Substitutions in a nanobody against a bacterial HPt domain

A glutamate in a loop of the target, a bacterial HPt domain-containing protein, stood out at this site because three consecutive nanobody residues hydrogen-bonded to it through their backbones. All structures and binding effects described here were computed, and would need to be confirmed by experiment.

The target sequence: MTDTPIHSTLAHDPEFRDLVSAFVEELSARTGRIVNSIGRGDLDAAADLLHQLKGAAGIYGFNPIYQAAAEVEKLARDGSSEISERAKDLASLCKRATSTPE

The starting nanobody, numbered sequentially rather than by an antibody scheme: QVQLVESGGGLVQAGGSLRLSCVVSGSLFSKAYMGWYRQAPGKQRELVAAIGRRGGALYVDSVKGRFTISKDNAKKTVYLQMNSLKPEDTADYFCNLTVVGETVFRVWGQGTQVTVSS

Here is the predicted structure of the unmutated complex.
Amino acid sequence: MTDTPIHSTLAHDPEFRDLVSAFVEELSARTGRIVNSIGRGDLDAAADLLHQLKGAAGIYGFNPIYQAAAEVEKLARDGSSEISERAKDLASLCKRATSTPE
Amino acid sequence: QVQLVESGGGLVQAGGSLRLSCVVSGSLFSKAYMGWYRQAPGKQRELVAAIGRRGGALYVDSVKGRFTISKDNAKKTVYLQMNSLKPEDTADYFCNLTVVGETVFRVWGQGTQVTVSS
């Protein structure tokens, strides 16, 4: 598997650099709350947190995270048995995010 | 001390428009990223739009093409023009001021209610 970082489409824009960095620093806490909500069976809370992550990832230029969060959100709302595994995949993807350009 | 006061909310029929305003008091406006968030009943607060220090705007997908964030630096005011409103847009709308330095400093307004009837 690749450990290649994922970069924001905004990483080179000095106007938004600080916001992108703040979002990346928050990602592990966000994915932790999502995984914990799924673990306690609170799929409504998980779906709301995934919706928030999807919106923020889209606005801050992380399309891979946007699309992964959208998939897991749909699984949470559908009550899918796959949600736990897919949420862990989302968390692993988020660990690859960086605010640096390249 | 920085305070944010929102106005412009109300009841509107689907397809209608509202313009929200957020007046910022204090000295941080020029250093800040401004944003609008919304919170529907029973849900957590979610980002809707953000505007940078030089006026670059970012939007979540669900409002692109319908909402416009803007600001007037002389009046220290941020606006959210909301067109083509849908019942799903019903929420309390909050203005946010964010300054990013060694730590992230955020200030919230009191909110203004938007209700979109079908």

That glutamate was target E15, held by binder R54, G55 and G56 in the CDR2 loop. Binder L47 and L58 lay against target I59 and Y60, while framework residues 43 to 46 met target D48, H51 and Q52. Each candidate was compared with the parent sequence, meaning the best design up to that point.

Applied to this binder, R106K was predicted to be neutral for binding. The CDR3 arginine had formed a salt bridge with target E26, whereas the lysine sat near the like charge of target R30. Binder L47 and L58 also lost touch with target Y60. New contacts elsewhere, with target H51, E15 and L19, may have compensated. Arginine was retained.

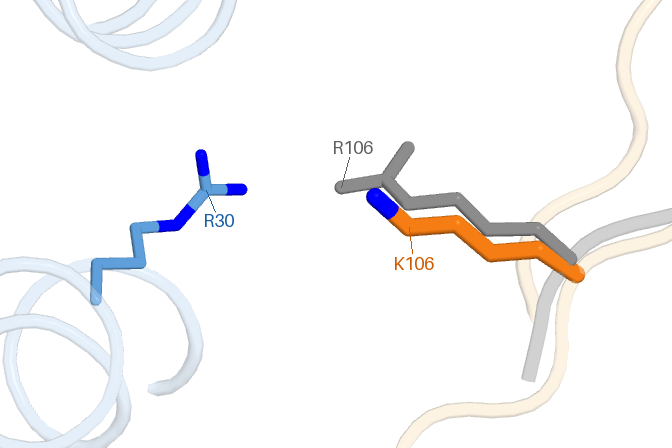
R106K near target R30, with the old binder laid onto the new pose, the old side chain in gray, the new in orange and target residues in blue. The close-ups each come from a single predicted structure, whose polar contacts are dashed; a bond that most other predictions lack is treated as absent in the text.

With R54A, predicted binding was essentially unaffected. Alanine kept both the backbone hydrogen bond and the packing that this CDR2 arginine had made with target E15, suggesting that the long side chain added little. The parent sequence stood.

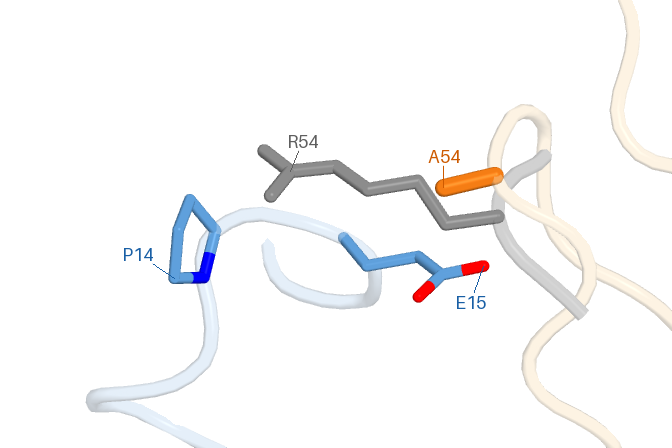
R54A beside target P14 and E15.

When binding was computed for G52N, the result was a loss relative to the parent sequence. This CDR2 glycine had only grazed target E15 and F16. The candidate could not be placed reliably on the target, so crowding by asparagine remained a conjecture.

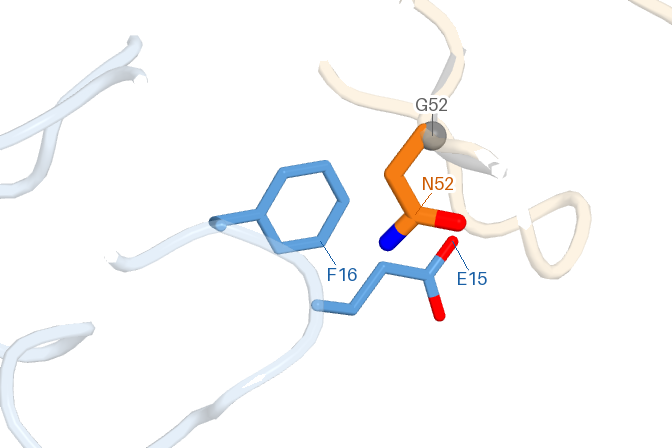
G52N laid onto the earlier design's pose, with target E15 and F16.

For V104I, binding was expected to be stronger than that of the parent sequence. Valine in CDR3 had scarcely reached target A22, but isoleucine rested against both A22 and E26. Its extra carbon probably closed a small gap against the target helix. The substitution was carried forward.

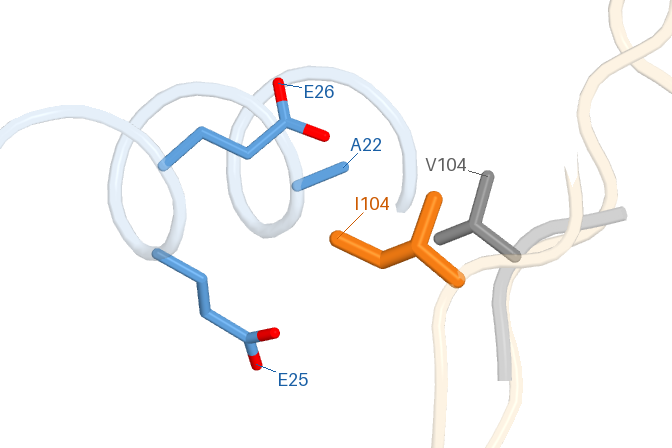
V104I facing target A22, E25 and E26.

Applied to the new parent sequence, G56V was predicted to be detrimental to binding. Glycine had supplied a backbone hydrogen bond to target E15, and the valine candidate gave no dependable pose. A branched residue may have been unable to adopt the shape of this CDR2 turn, and glycine stayed.

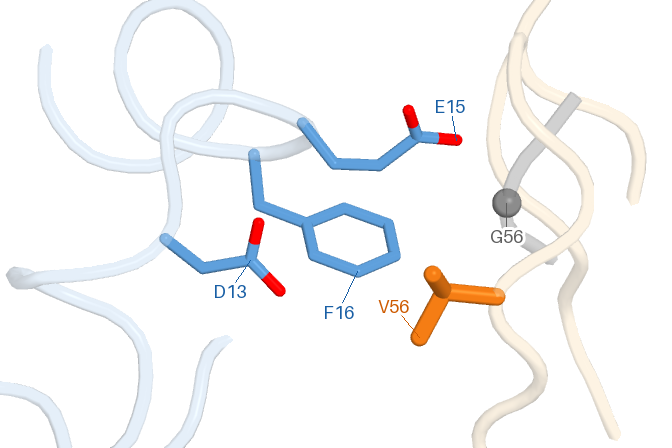
G56V with target D13, E15 and F16.

With A50P, modelled binding improved greatly. At the start of CDR2, alanine had only brushed target L19 and I59, whereas the proline ring packed against I59 and Y60. Binder Y33 moved its hydrogen bond from the backbone of target E15 to D18, and binder L58 lost contact with target L10 and Y60. Proline plausibly filled a hydrophobic space while stiffening the backbone, and it entered the parent sequence.

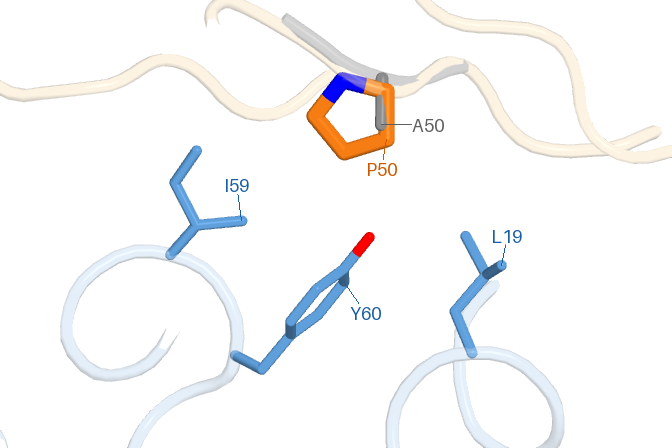
A50P among target L19, I59 and Y60.

Binding was next computed for P50Q, and the result was a loss. Glutamine touched target L19 and hydrogen-bonded to Y60, but gave up proline's packing against target I59 and Y60. Binder V60 also parted from target I59. The new polar bond apparently did not repay the lost nonpolar fit, so proline remained.

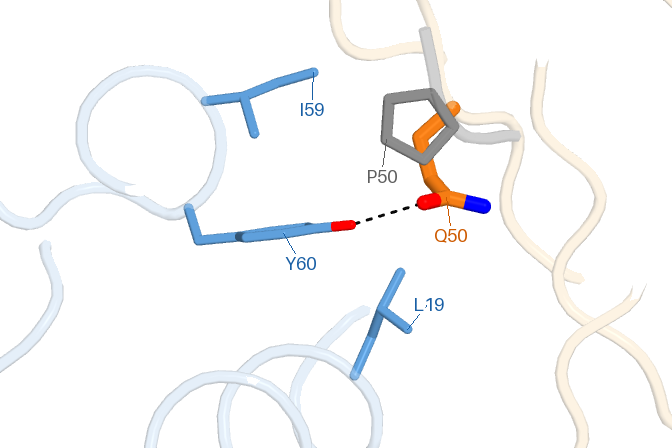
P50Q with target L19, I59 and Y60.

The A57G candidate was expected to bind more strongly than the parent sequence. Alanine had made only glancing contact with target F16, and glycine made no lasting contact at all. However, binder L58 regained target Y60, and binder D61 formed a hydrogen bond to target Y66. The benefit therefore seemed indirect, perhaps from a more flexible CDR2 letting nearby residues settle. A57G was kept alongside A50P/V104I.

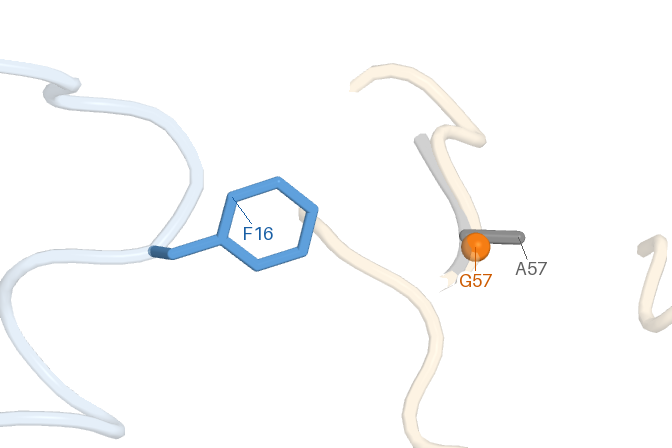
A57G near target F16.

In this background, R106F was predicted to be highly detrimental to binding. Phenylalanine lost the salt bridge to target E26 and found no stable partner, while binder contacts with target Q52, Y60 and Y66 fell away. Lysine had earlier lost the same bridge without penalty, so the likelier cause was replacing a flexible, positive side chain with a hydrophobic ring.

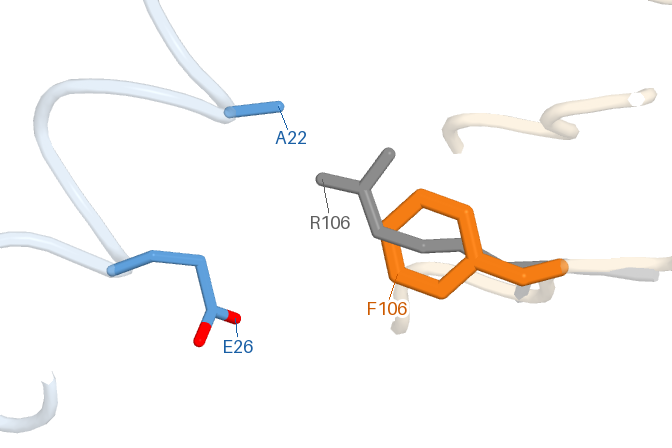
R106F opposite target A22 and E26.

With G52L, predicted binding suffered badly. Leucine pressed against target E15 and F16, which glycine had hardly touched, but binder G55 and G56 lost their backbone hydrogen bonds to E15. Although binder R53 gained such a bond, the added bulk appeared to disturb the loop's hold on the glutamate.

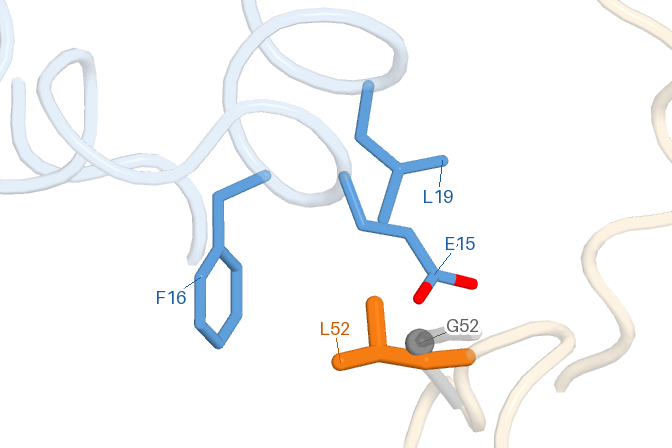
G52L with target E15, F16 and L19.

The computed result for L58V was a large loss of binding relative to the parent sequence. Leucine in CDR2 had spanned target F16, I59 and Y60, while valine reached only the first two. Binder G55 also lost its bond to target E15. Valine was probably too short to cover this hydrophobic patch.

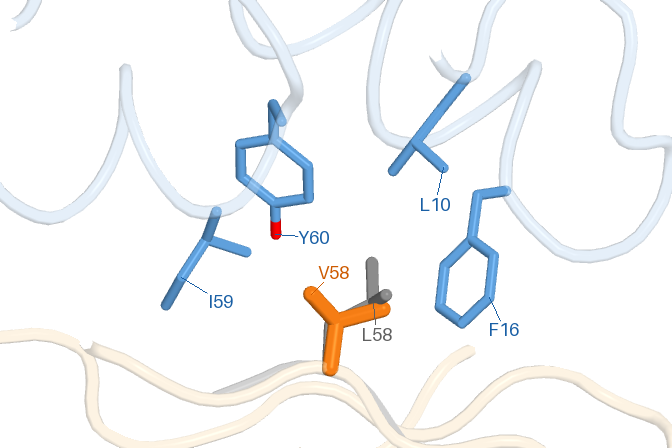
L58V among target L10, F16, I59 and Y60.

For P50E, binding was expected to be much weaker than that of the parent sequence. Like glutamine, glutamate traded proline's packing against target I59 and Y60 for contact with L19 and a hydrogen bond to Y60. Its larger penalty may have reflected the cost of stripping water from a charge in nonpolar surroundings, though the two candidates had different parent sequences.

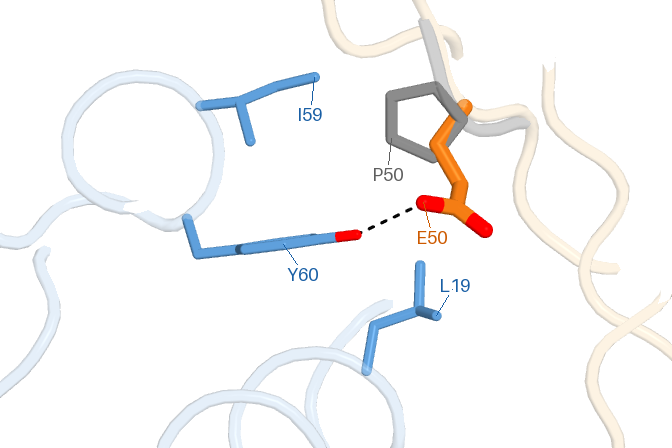
P50E beside target L19, I59 and Y60.

Applied to CDR1, Y33F was predicted to be neutral for binding. Phenylalanine preserved tyrosine's packing against target D18 and L19 but lacked its hydrogen bond to D18. The hydroxyl thus seemed dispensable, although the parent sequence kept tyrosine.

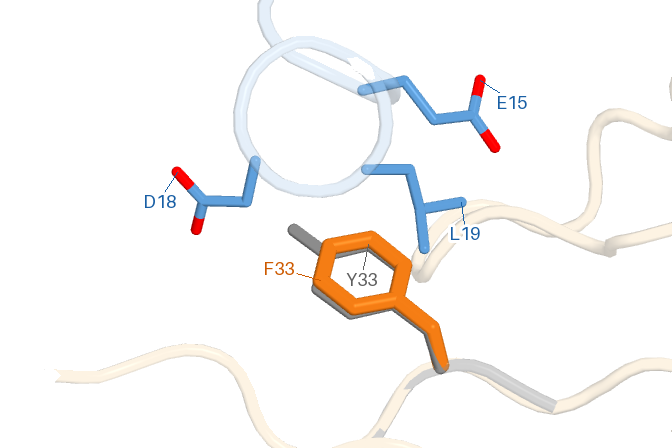
Y33F with target E15, D18 and L19.

With Y33L, modelled binding fell sharply. Leucine also lay against target D18 and L19 without the hydrogen bond, so local contacts did not explain how it differed from phenylalanine. Farther away, binder R45 and E46 lost their hydrogen bonds to target Q52 and H51. A flat aromatic ring may have helped to seat the whole nanobody.

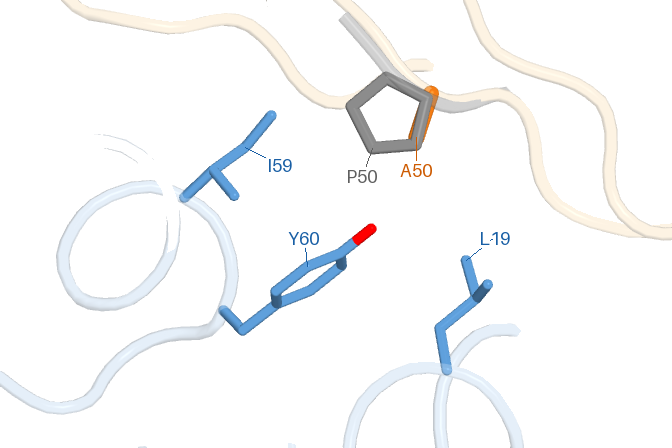
Y33L beside target E15, D18 and L19.

When binding was computed for the reversion P50A, the result was a large loss. Alanine merely skimmed target L19, I59 and Y60, and binder V60 and D61 lost their respective contacts with target I59 and Y66. Proline's predicted advantage had therefore persisted after A57G was added.

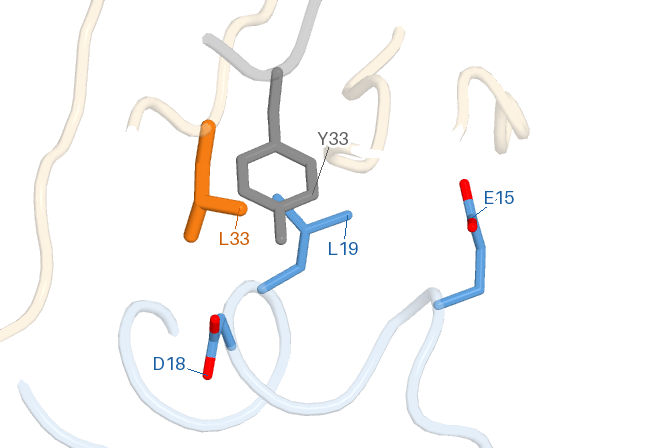
P50A near target L19, I59 and Y60.

The G52M candidate was expected to bind far more weakly than the parent sequence. Methionine made closer contact with target E15 and F16 than glycine had, but binder R54 and G55 lost their backbone bonds to E15. Together with asparagine and leucine, it suggested that the loop had little room here for a side chain, even a flexible one.

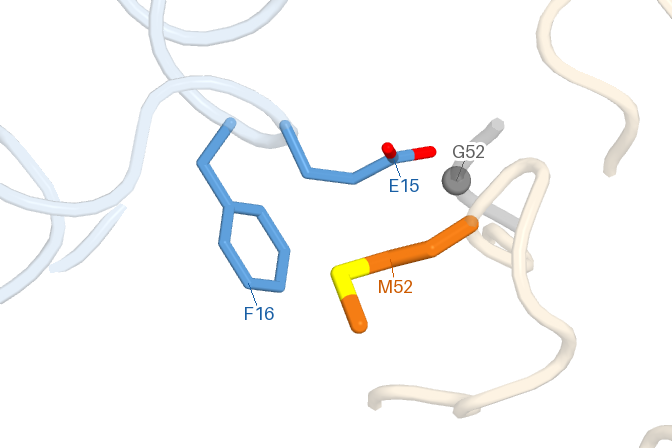
G52M next to target E15 and F16.

Applied to the same parent sequence, R54K was predicted to be neutral for binding. The arginine by now formed a salt bridge with target D13. Lysine lost it but retained the backbone bond and packing with target E15, which pointed, as alanine had, to the backbone as the main contributor. Arginine stayed.

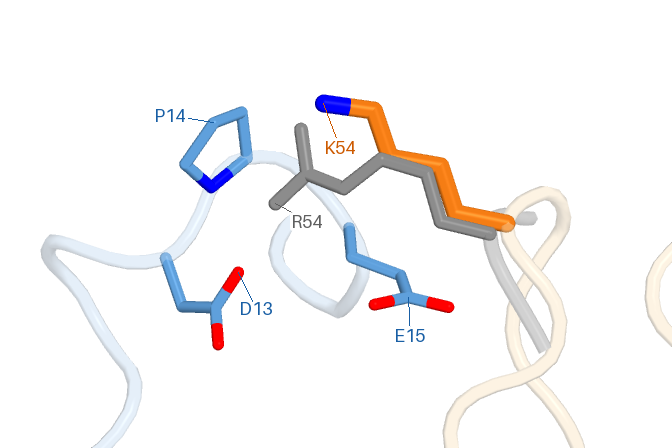
R54K with target D13, P14 and E15.

With P50F, predicted binding suffered severely. Phenylalanine kept proline's contact with target I59 but not Y60, and the nanobody shifted on the target, losing framework hydrogen bonds to target H51 and Q52. The aromatic ring was presumably too large for the space that proline had filled.

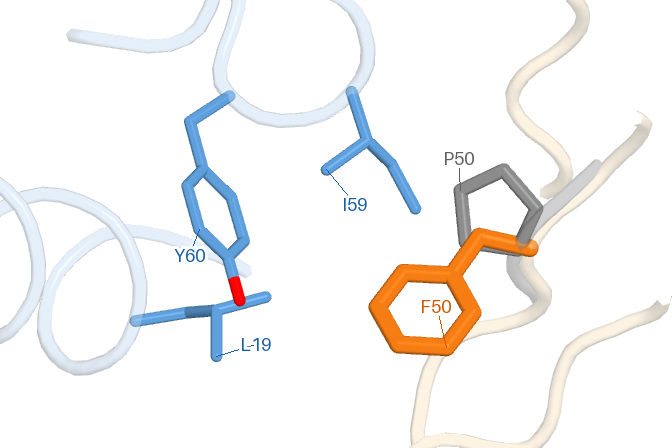
P50F with target L19, I59 and Y60, the old binder laid onto the new pose.

The best design overall carried A50P/A57G/V104I. Its interface was modelled with confidence, and it was predicted to bind far better than the starting nanobody.

Its sequence: QVQLVESGGGLVQAGGSLRLSCVVSGSLFSKAYMGWYRQAPGKQRELVAPIGRRGGGLYVDSVKGRFTISKDNAKKTVYLQMNSLKPEDTADYFCNLTVVGETIFRVWGQGTQVTVSS

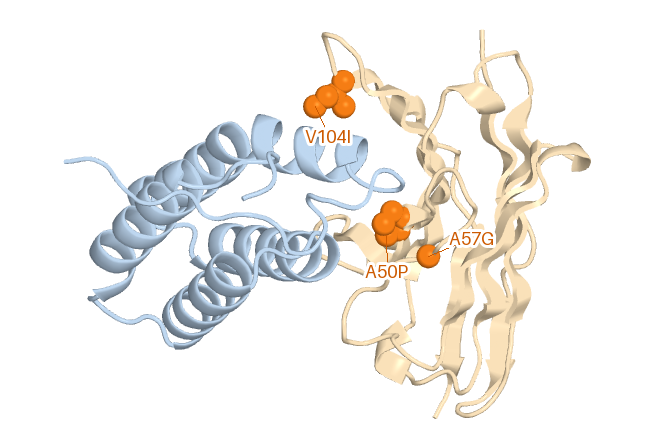
The final complex, with the target in pale blue, the binder in pale orange and side chains that differ from the start as orange spheres.

Overall, the predictions favored a binder that cradled target E15 with the backbone of residues 54 to 56, with glycine at binder positions 52, 56 and 57 and some freedom of side chain at 54. Against target F16, I59 and Y60, they favored closely fitted nonpolar residues, namely proline at binder position 50 and leucine at 58. Along the target helix from D18 to E26, they preferred an aromatic ring at binder position 33, isoleucine at 104 and a flexible, positive side chain at 106. They disfavored added bulk at binder positions 52 and 56, a smaller, polar, charged or aromatic residue at 50, shortening at 58, leucine at 33 and phenylalanine at 106.